Researcher: This site on XerD, a site-specific tyrosine recombinase from Mycobacteriaceae, mixes small hydrophobic side chains with arginines and other polar groups. How does an 86-residue minibinder cover the greasy parts while satisfying the polar ones?

Target: MTTPSPLRSALDDQVQGYLDHLTIERGVAANTLSSYRRDLRRYAEHLTERGIHDLAEVVESDVSDFLIELRRGDPESGVAGLSAVSAARAVVAVRGLHRFATAEGMTELDAPAA

Starting binder: GLGVEIEVYQEPDDPNLYTIVARLIDDDPESGEYSEGPVVTLHVPKALVDIAVEMIEVGVEPGLVRNSADFVEFAEELSEWVEANQ

Predicted complex (target, then binder):
């Protein structure tokens, strides 16, 4: 499908699998899919910075720390925190990704329910 | 603490449109007091209903919305997002 990356992780594959699922099974509009792709890219970058390369490695604090970062932004870099709606959308995307991963057998059931 | 009651109705004249009615609820477990906050109404295409409902739940229950004014602002912004994604 896409050009392979020599450093592609299980995490990258899991995220792409969920985005493909949304396209095929849910018929979401292109703008909605673009928003989710952006939210999940942020999440994947956050996990990678913490040394996490597979959703099975994620614990509850990894998710809650991400939510804190979304609301706080990065004042030292001049990056503003997300609006409440944008943060809610990102959380919905993250929850959907983890539910998808659990349903596909990639992670334990209900591991990061937050 | 803050919660939300949500009702969803399919529009009678258009099967692809839904109405979401959400009421902010505040109960205080220490006092046993219960209050009902503002009610907001959103008009949402069928494809966005489930997402919009979950966004409202996530906005209120984990604390992105802290009070009645935040809830009204959240609903207004959500409506704008829905319109941009139709």
């Amino acid at each position: 499908m896409t050009t392979p990356s020599p450093l592609r992780s299980a995490l990258d594959d899991q995220v792409q699998g969920y985005l493909d699922h949304l396209t095929i099974e849910r018929g979401v509009a292109a703008n909605t899919l673009s928003s989710y792709r952006r939210d999940l890219r942020r999440y994947a970058e956050h996990l990678t910075e913490r040394g996490i390369h597979d959703l099975a490695e994620v614990v509850e604090s990894d998710v809650s720390d991400f939510l804190i970062e979304l609301r706080r932004g990065d004042p030292e870099s001049g990056v503003a925190g997300l609006s409440a709606v944008s943060a809610a959308r990102a959380v919905v995307a993250v929850r959907g990704l983890h539910r998808f991963a659990t349903a596909e057998g990639m992670t334990e059931l209900d591991a990061p329910a937050a | 603490g803050l919660g939300v009651e949500i009702e969803v109705y399919q529009e009678p004249d258009d099967p692809n449109l839904y109405t979401i009615v959400a009421r902010l609820i505040d109960d205080d477990p220490e006092s046993g007091e219960y209050s009902e906050g503002p009610v907001v109404t959103l008009h949402v295409p069928k494809a966005l209903v489930d997402i919009a409902v979950e966004m409202i739940e996530v906005g209120v229950e984990p604390g992105l919305v802290r009070n009645s004014a935040d809830f009204v602002e959240f609903a207004e912004e959500l409506s704008e997002w829905v319109e941009a994604n139709q």

Modeller: All structures and binding effects here are computed, and no binder has been made or tested. Initially, the binder's first helix lays Ile51, Met55 and Val58 against the target, while Asp50 and Glu54 pair with target arginines. Loop residue Leu64 and second-helix residues Phe74 and Trp81 add packing. Each mutant is built on, and compared with, the baseline, meaning the best design so far.

Researcher: What does Val40Thr+Leu48Glu do?

Modeller: Predicted binding is stronger, and both mutations enter the baseline. Leu48, in the first helix, only grazes target Thr32. Glutamate packs against that threonine and hydrogen-bonds to it and to the target's Ala29 backbone, so a polar group seems to suit this spot. Strand position 40 makes no lasting contact either way.

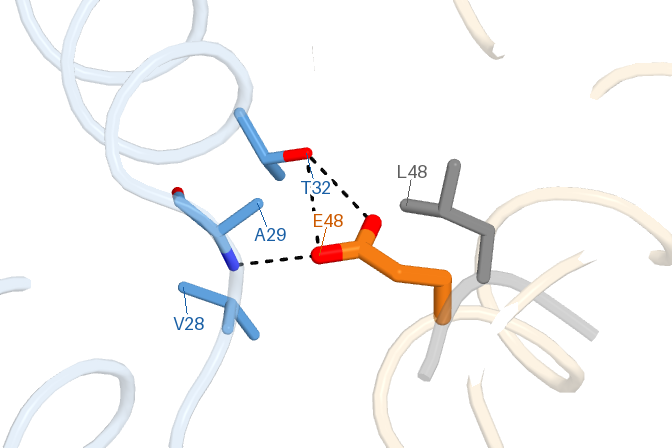
Leu48Glu is shown with the old side chain gray, the new one orange, and target Val28, Ala29 and Thr32 blue. Here and below, any dashes link polar atoms that lie close in one sampled model; the text follows the consensus of the predictions, so the two can differ.

Researcher: And Glu48Leu+Glu76Arg+Val82Leu?

Modeller: Predicted affinity decreases. Restoring leucine gives up the hydrogen bonds to target Ala29 and Thr32, the likeliest cause, since second-helix positions 76 and 82 engage the target neither before nor after.

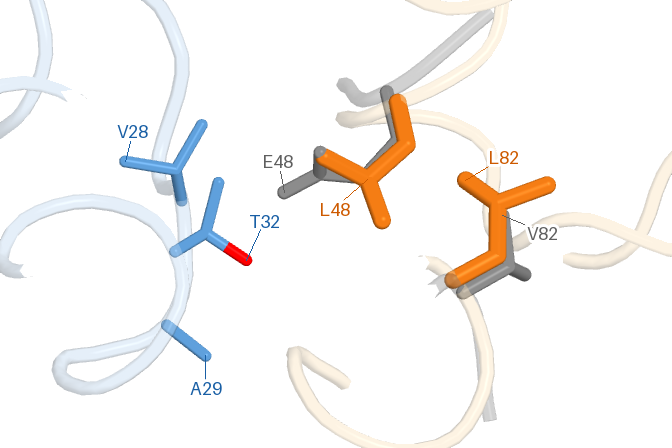
Glu48Leu and Val82Leu appear with target Val28, Ala29 and Thr32.

Researcher: What about Val4Phe+Asp14Asn+His43Asn?

Modeller: This is expected to hurt. None of these strand and loop residues, old or new, holds a steady contact with the target, so the interface offers no explanation.

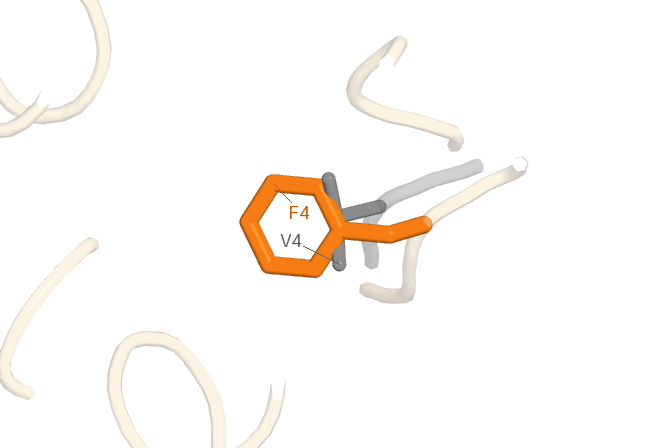
Val4Phe has no target residue near enough to draw.

Researcher: How does Ala47Thr+Glu48Lys+Asn85Leu fare?

Modeller: Predicted binding is much weaker. Lys48 loses the glutamate's hydrogen bonds and merely brushes target Thr32. Near the binder's C-terminus, Leu85 packs on target Asn31 and Thr32 but cannot replace the asparagine's hydrogen bond to Thr32. Position 47 stays marginal. Losing polar partners on both sides of that threonine probably matters.

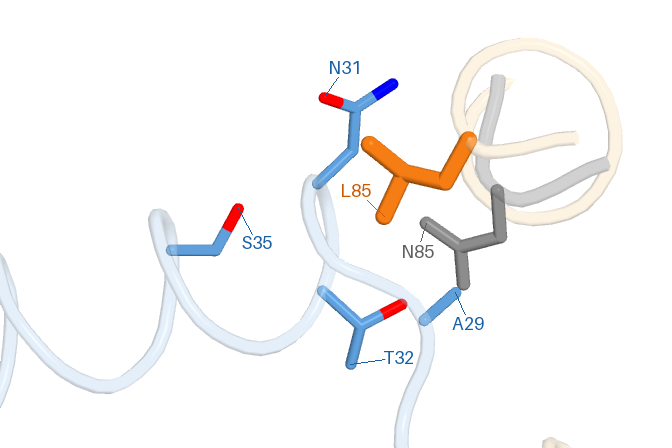
Asn85Leu is shown with target Ala29, Asn31, Thr32 and Ser35.

Researcher: And Ala47Lys+Glu48Tyr+Glu54Met?

Modeller: Predicted affinity decreases sharply. Lys47 and Tyr48 only skim target Gly27, and the hydrogen bonds from 48 vanish. Met54 still packs on target Val92 but, being neutral, forfeits the salt bridges to Arg95 and Arg99. The damage cannot be assigned to one mutation.

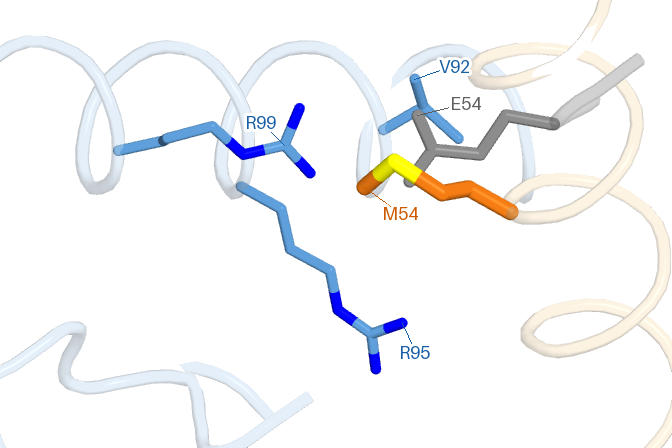
Glu54Met appears with target Val92, Arg95 and Arg99.

Researcher: What happens with Val44Ile+Gly59Ala?

Modeller: Predicted binding is essentially unchanged, so the baseline stays. Strand position 44 remains out of contact, and Ala59, like the glycine, hardly reaches target Ala88. Binder Phe74 loses its packing on that alanine, with no evident net cost.

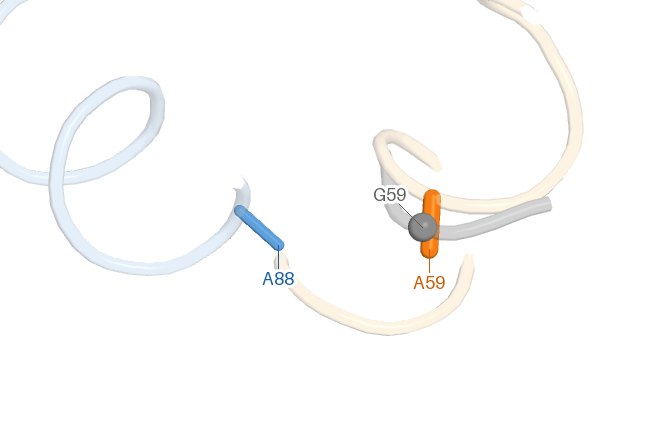
Gly59Ala is shown beside target Ala88.

Researcher: What about Glu48Asp+Leu64Val?

Modeller: The pair is predicted to impair binding. Asp48 keeps a hydrogen bond to target Thr32 but misses the Ala29 backbone. Val64 touches target Ala84 instead of the leucine's partners, Arg71, Ala87 and Ala88. Both replacements preserve the chemistry but are shorter, which suggests that reach matters.

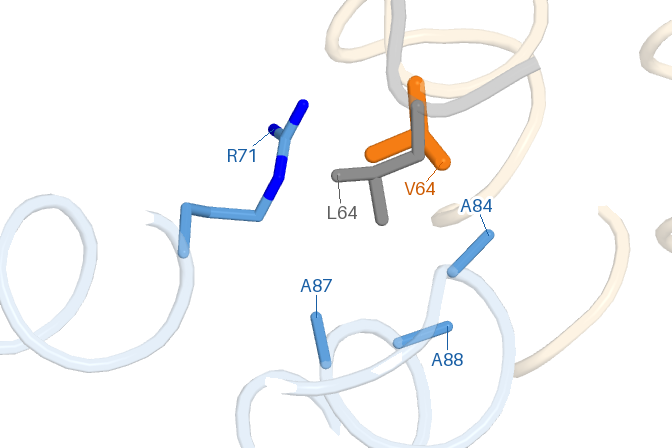
Leu64Val appears with target Arg71, Ala84, Ala87 and Ala88.

Researcher: And Glu48Tyr+Glu54Asp?

Modeller: Predicted binding is reduced. Tyr48 makes only glancing contact with target Ala29 and Thr32, without hydrogen bonds. Asp54 retains its charge and its packing on target Val92, yet appears too short to bridge to Arg95 and Arg99.

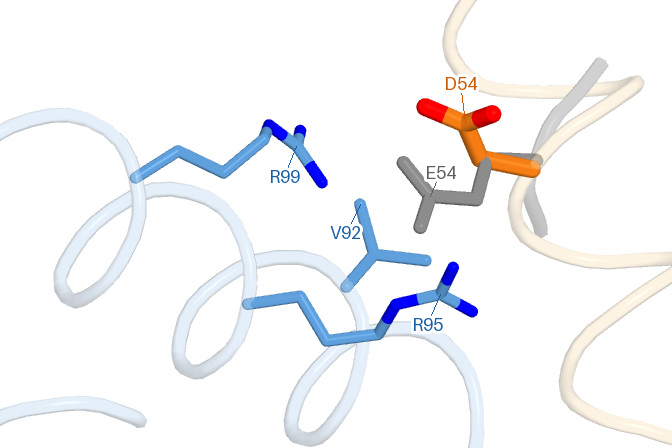
Glu54Asp is shown with target Val92, Arg95 and Arg99.

Researcher: How about Glu54Leu+Val58Leu?

Modeller: Predicted binding is far weaker, and no reliable bound arrangement emerges. In the baseline, Glu54 pairs with target arginines and Val58 fits against target Ala88, Val91 and Val92. Removing the charge while enlarging a packed neighbour may disrupt the helix's fit, but there are no trustworthy new contacts to check.

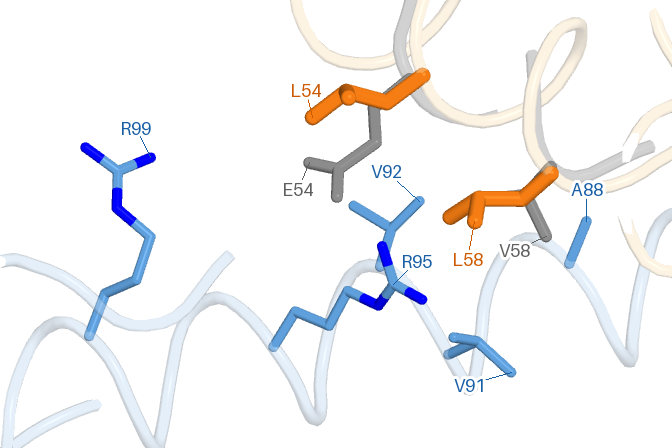
Val58Leu and Glu54Leu appear with target Ala88, Val91, Val92, Arg95 and Arg99.

Researcher: What does Glu54Tyr+Leu64Lys do?

Modeller: It is expected to hurt badly, and the binder's placement becomes uncertain. Tyrosine cannot form Glu54's salt bridges, and lysine brings a positive charge to where leucine packs on target Arg71. Repulsion there is plausible, though only an inference.

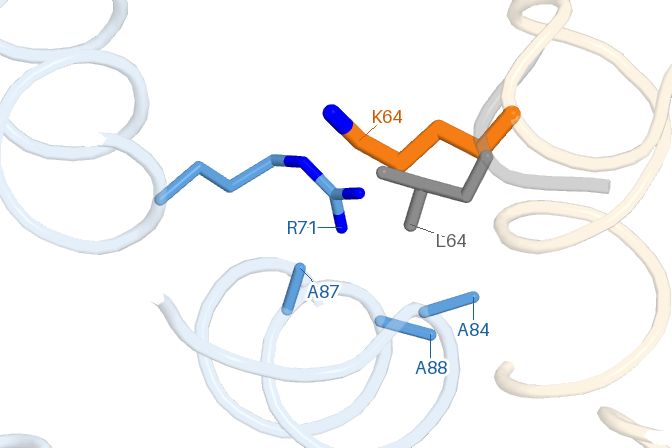
Leu64Lys is shown with target Arg71, Ala84, Ala87 and Ala88.

Researcher: And Ala47Val+Glu48His+Ala84Arg?

Modeller: Predicted affinity decreases steeply. His48 packs on target Thr32 without the glutamate's hydrogen bonds, and Val47 remains peripheral. Binder Arg84 gains a backbone hydrogen bond to target Asn31, and binder Asn85 gains one to Thr32's backbone, but these apparently fail to compensate.

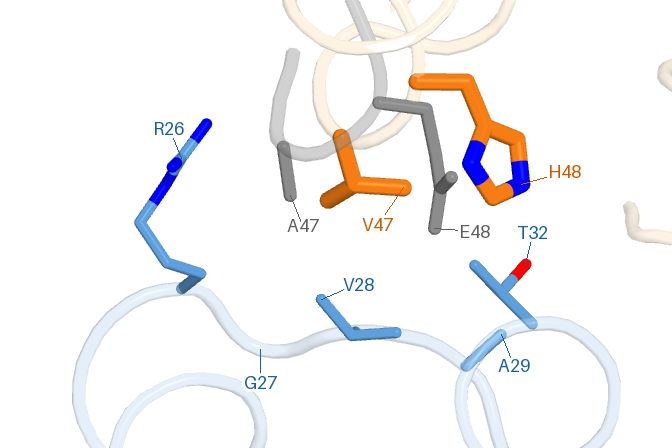
Glu48His and Ala47Val appear with target Arg26, Gly27, Val28, Ala29 and Thr32.

Researcher: What about Glu48Asp+Phe74Tyr?

Modeller: Predicted binding is weaker. Tyr74 covers target Ala84, Val85 and Ala88 just as phenylalanine does, while Asp48 again misses the target's Ala29 backbone. That loss, or the added hydroxyl on a nonpolar patch, may be responsible. The decline comes despite Asp50 gaining a salt bridge to target Arg26 and Met55 gaining packing on target Val85.

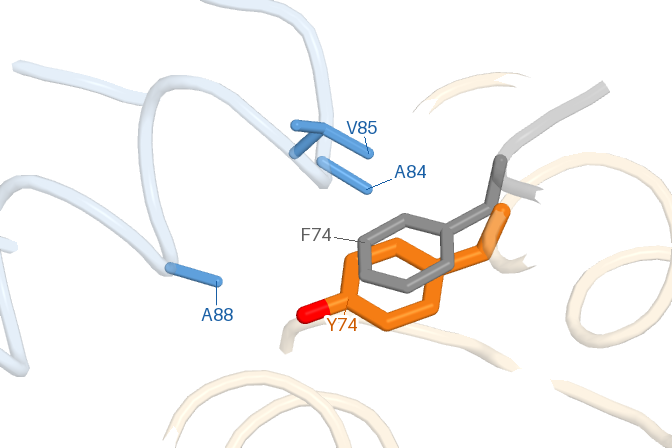
Phe74Tyr is shown with target Ala84, Val85 and Ala88.

Researcher: How does Met55Lys+Val58Phe fare?

Modeller: Predicted binding is greatly reduced, with no dependable model of the complex. Met55 packs on target Arg89 and Val92, and Val58 sits alongside in the hydrophobic centre. A buried charge and a bulky ring could each be disruptive there.

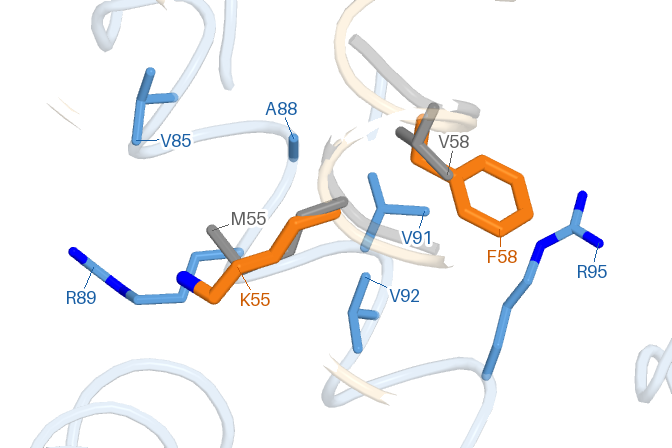
Val58Phe and Met55Lys appear with target Val85, Ala88, Arg89, Val91, Val92 and Arg95.

Researcher: And Val4Arg+Pro62Leu+Asp70Glu?

Modeller: This is predicted to improve binding, and all three mutations join the baseline. Pro62 has no steady target contact, whereas leucine packs on target Val91, extending the first helix's hydrophobic face. Positions 4 and 70 stay off the interface, so Leu62 is the likeliest contributor, though it is not isolated.

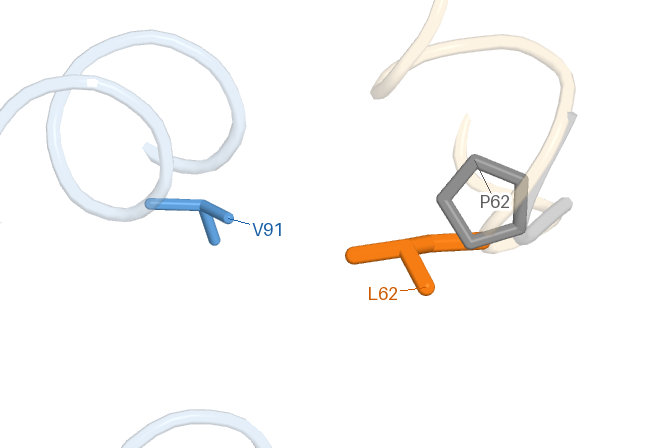
Pro62Leu is shown beside target Val91.

Researcher: What happens with Glu48Gln+Leu64Glu+Asn85Ile?

Modeller: Predicted affinity decreases greatly. Gln48 hydrogen-bonds to target Thr32 but no longer to Ala29. Ile85 keeps packing and a backbone hydrogen bond with target Asn31, but loses the asparagine's bonds to Thr32. Glu64 forms a salt bridge to target Arg71 and touches Ala84 while leaving Ala87 and Ala88, and binder Met55 slips off target Val92. The new ion pair seems unable to offset these losses.

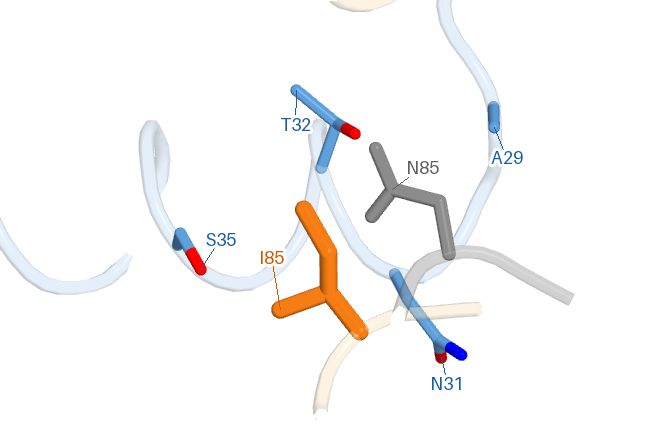
Asn85Ile appears with target Ala29, Asn31, Thr32 and Ser35.

Researcher: What about Glu54Asp+Leu62Phe+Asn85Tyr?

Modeller: These are expected to hurt. Phe62 broadens its packing from target Val91 to Leu67 and Arg95 as well. However, Asp54 loses the baseline's salt bridge to target Arg99, and Tyr85 rests on target Asn31 without the asparagine's hydrogen bonds. The polar losses may mask any benefit from the ring.

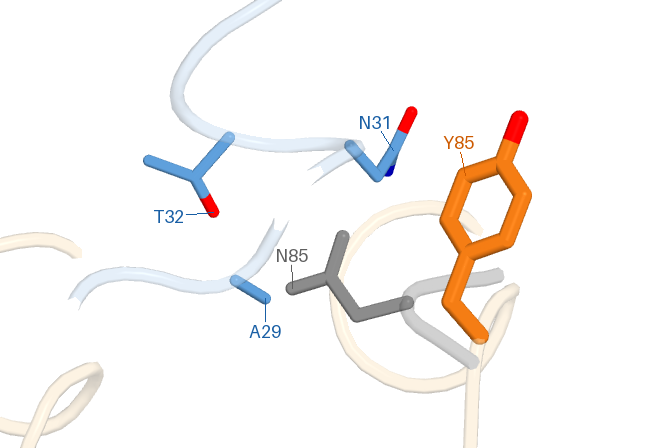
Asn85Tyr is shown with target Ala29, Asn31 and Thr32.

Researcher: And Phe74Asp+Ala84Ile?

Modeller: Predicted binding is much weaker. Phe74 spans target Ala84, Val85 and Ala88, whereas aspartate touches only Val85 and puts a charge on a nonpolar surface. That probably outweighs the packing binder Ile84 adds on target Asn31.

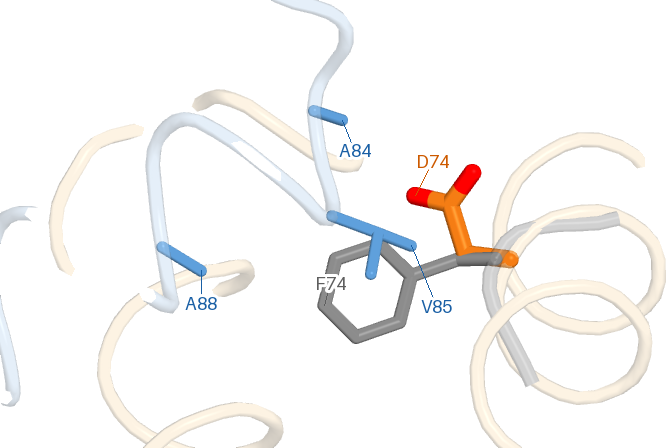
Phe74Asp appears with target Ala84, Val85 and Ala88.

Researcher: What does Met55Lys+Leu62Ile do?

Modeller: It is predicted to impair binding severely, leaving no credible docked position. In this baseline, Met55 packs on target Val85, Ala88, Arg89 and Val92, and Leu62 on Val91. Both Lys55 mutants lose a reliable placement, which points to the charge, although each carries another mutation.

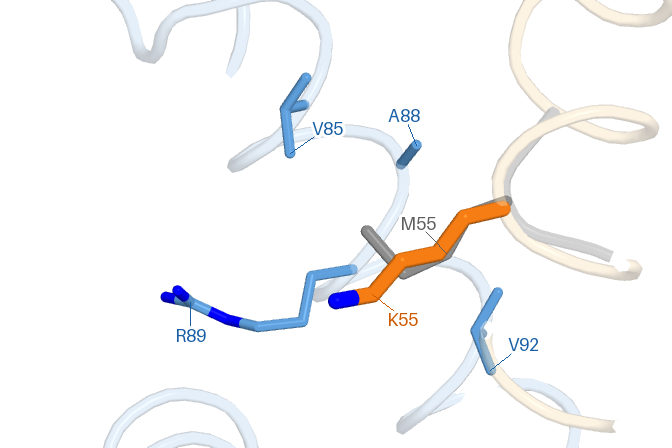
Met55Lys is shown with target Val85, Ala88, Arg89 and Val92.

Researcher: And Glu54Met+Leu64Phe?

Modeller: Predicted binding is about the same, and the baseline stands. Met54 keeps target Val92 but loses the Arg99 salt bridge. Phe64 retains the leucine's contacts, adds target Ala84 and Val91, and makes a backbone hydrogen bond to Arg71. Elsewhere, Met55 lets go of target Val92 and Asn85 of target Ala29. Gains and losses may cancel.

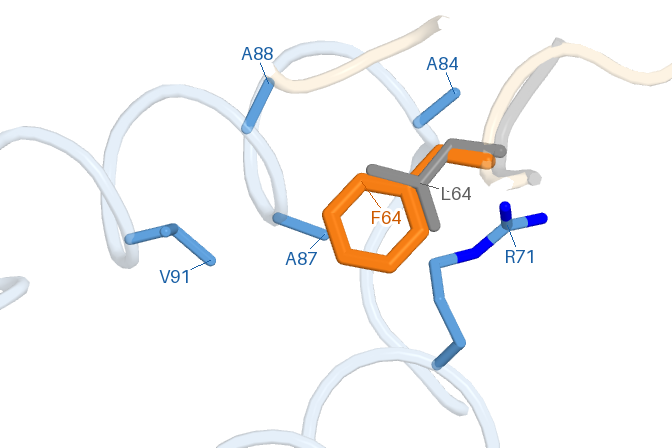
Leu64Phe appears with target Arg71, Ala84, Ala87, Ala88 and Val91.

Researcher: Which design comes out best?

Modeller: The one carrying Val4Arg+Val40Thr+Leu48Glu+Pro62Leu+Asp70Glu. Its predicted binding is far stronger than the starting binder's, and its interface is modelled with confidence.

Final binder: GLGREIEVYQEPDDPNLYTIVARLIDDDPESGEYSEGPVTTLHVPKAEVDIAVEMIEVGVELGLVRNSAEFVEFAEELSEWVEANQ

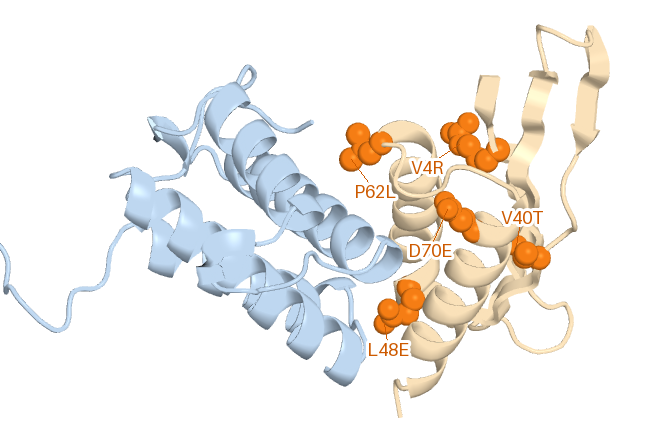
The whole final complex shows the target in pale blue and the binder in pale orange, with side chains that differ from the start as orange spheres.

Researcher: So what does this target want from a binder?

Modeller: The predictions favor a hydrophobic centre flanked by polar groups with enough reach. Binder Met55, Val58, Leu62, Leu64 and Phe74 cover the target helix around Ala88, Val91 and Val92, while Ile51 meets target Tyr36 and Trp81 meets Thr32, Ser35 and Arg89. On one flank, Glu48 and Asn85 hydrogen-bond around target Thr32. On the other, Glu54 reaches target Arg99, though its loss appears tolerable alongside Phe64.

With the caveat that these mutations come in groups, the predictions argue against charges at binder positions 55, 64 and 74, extra bulk at 58, shortening either glutamate to aspartate, and trading the hydrogen bonds at 48 or 85 for packing alone.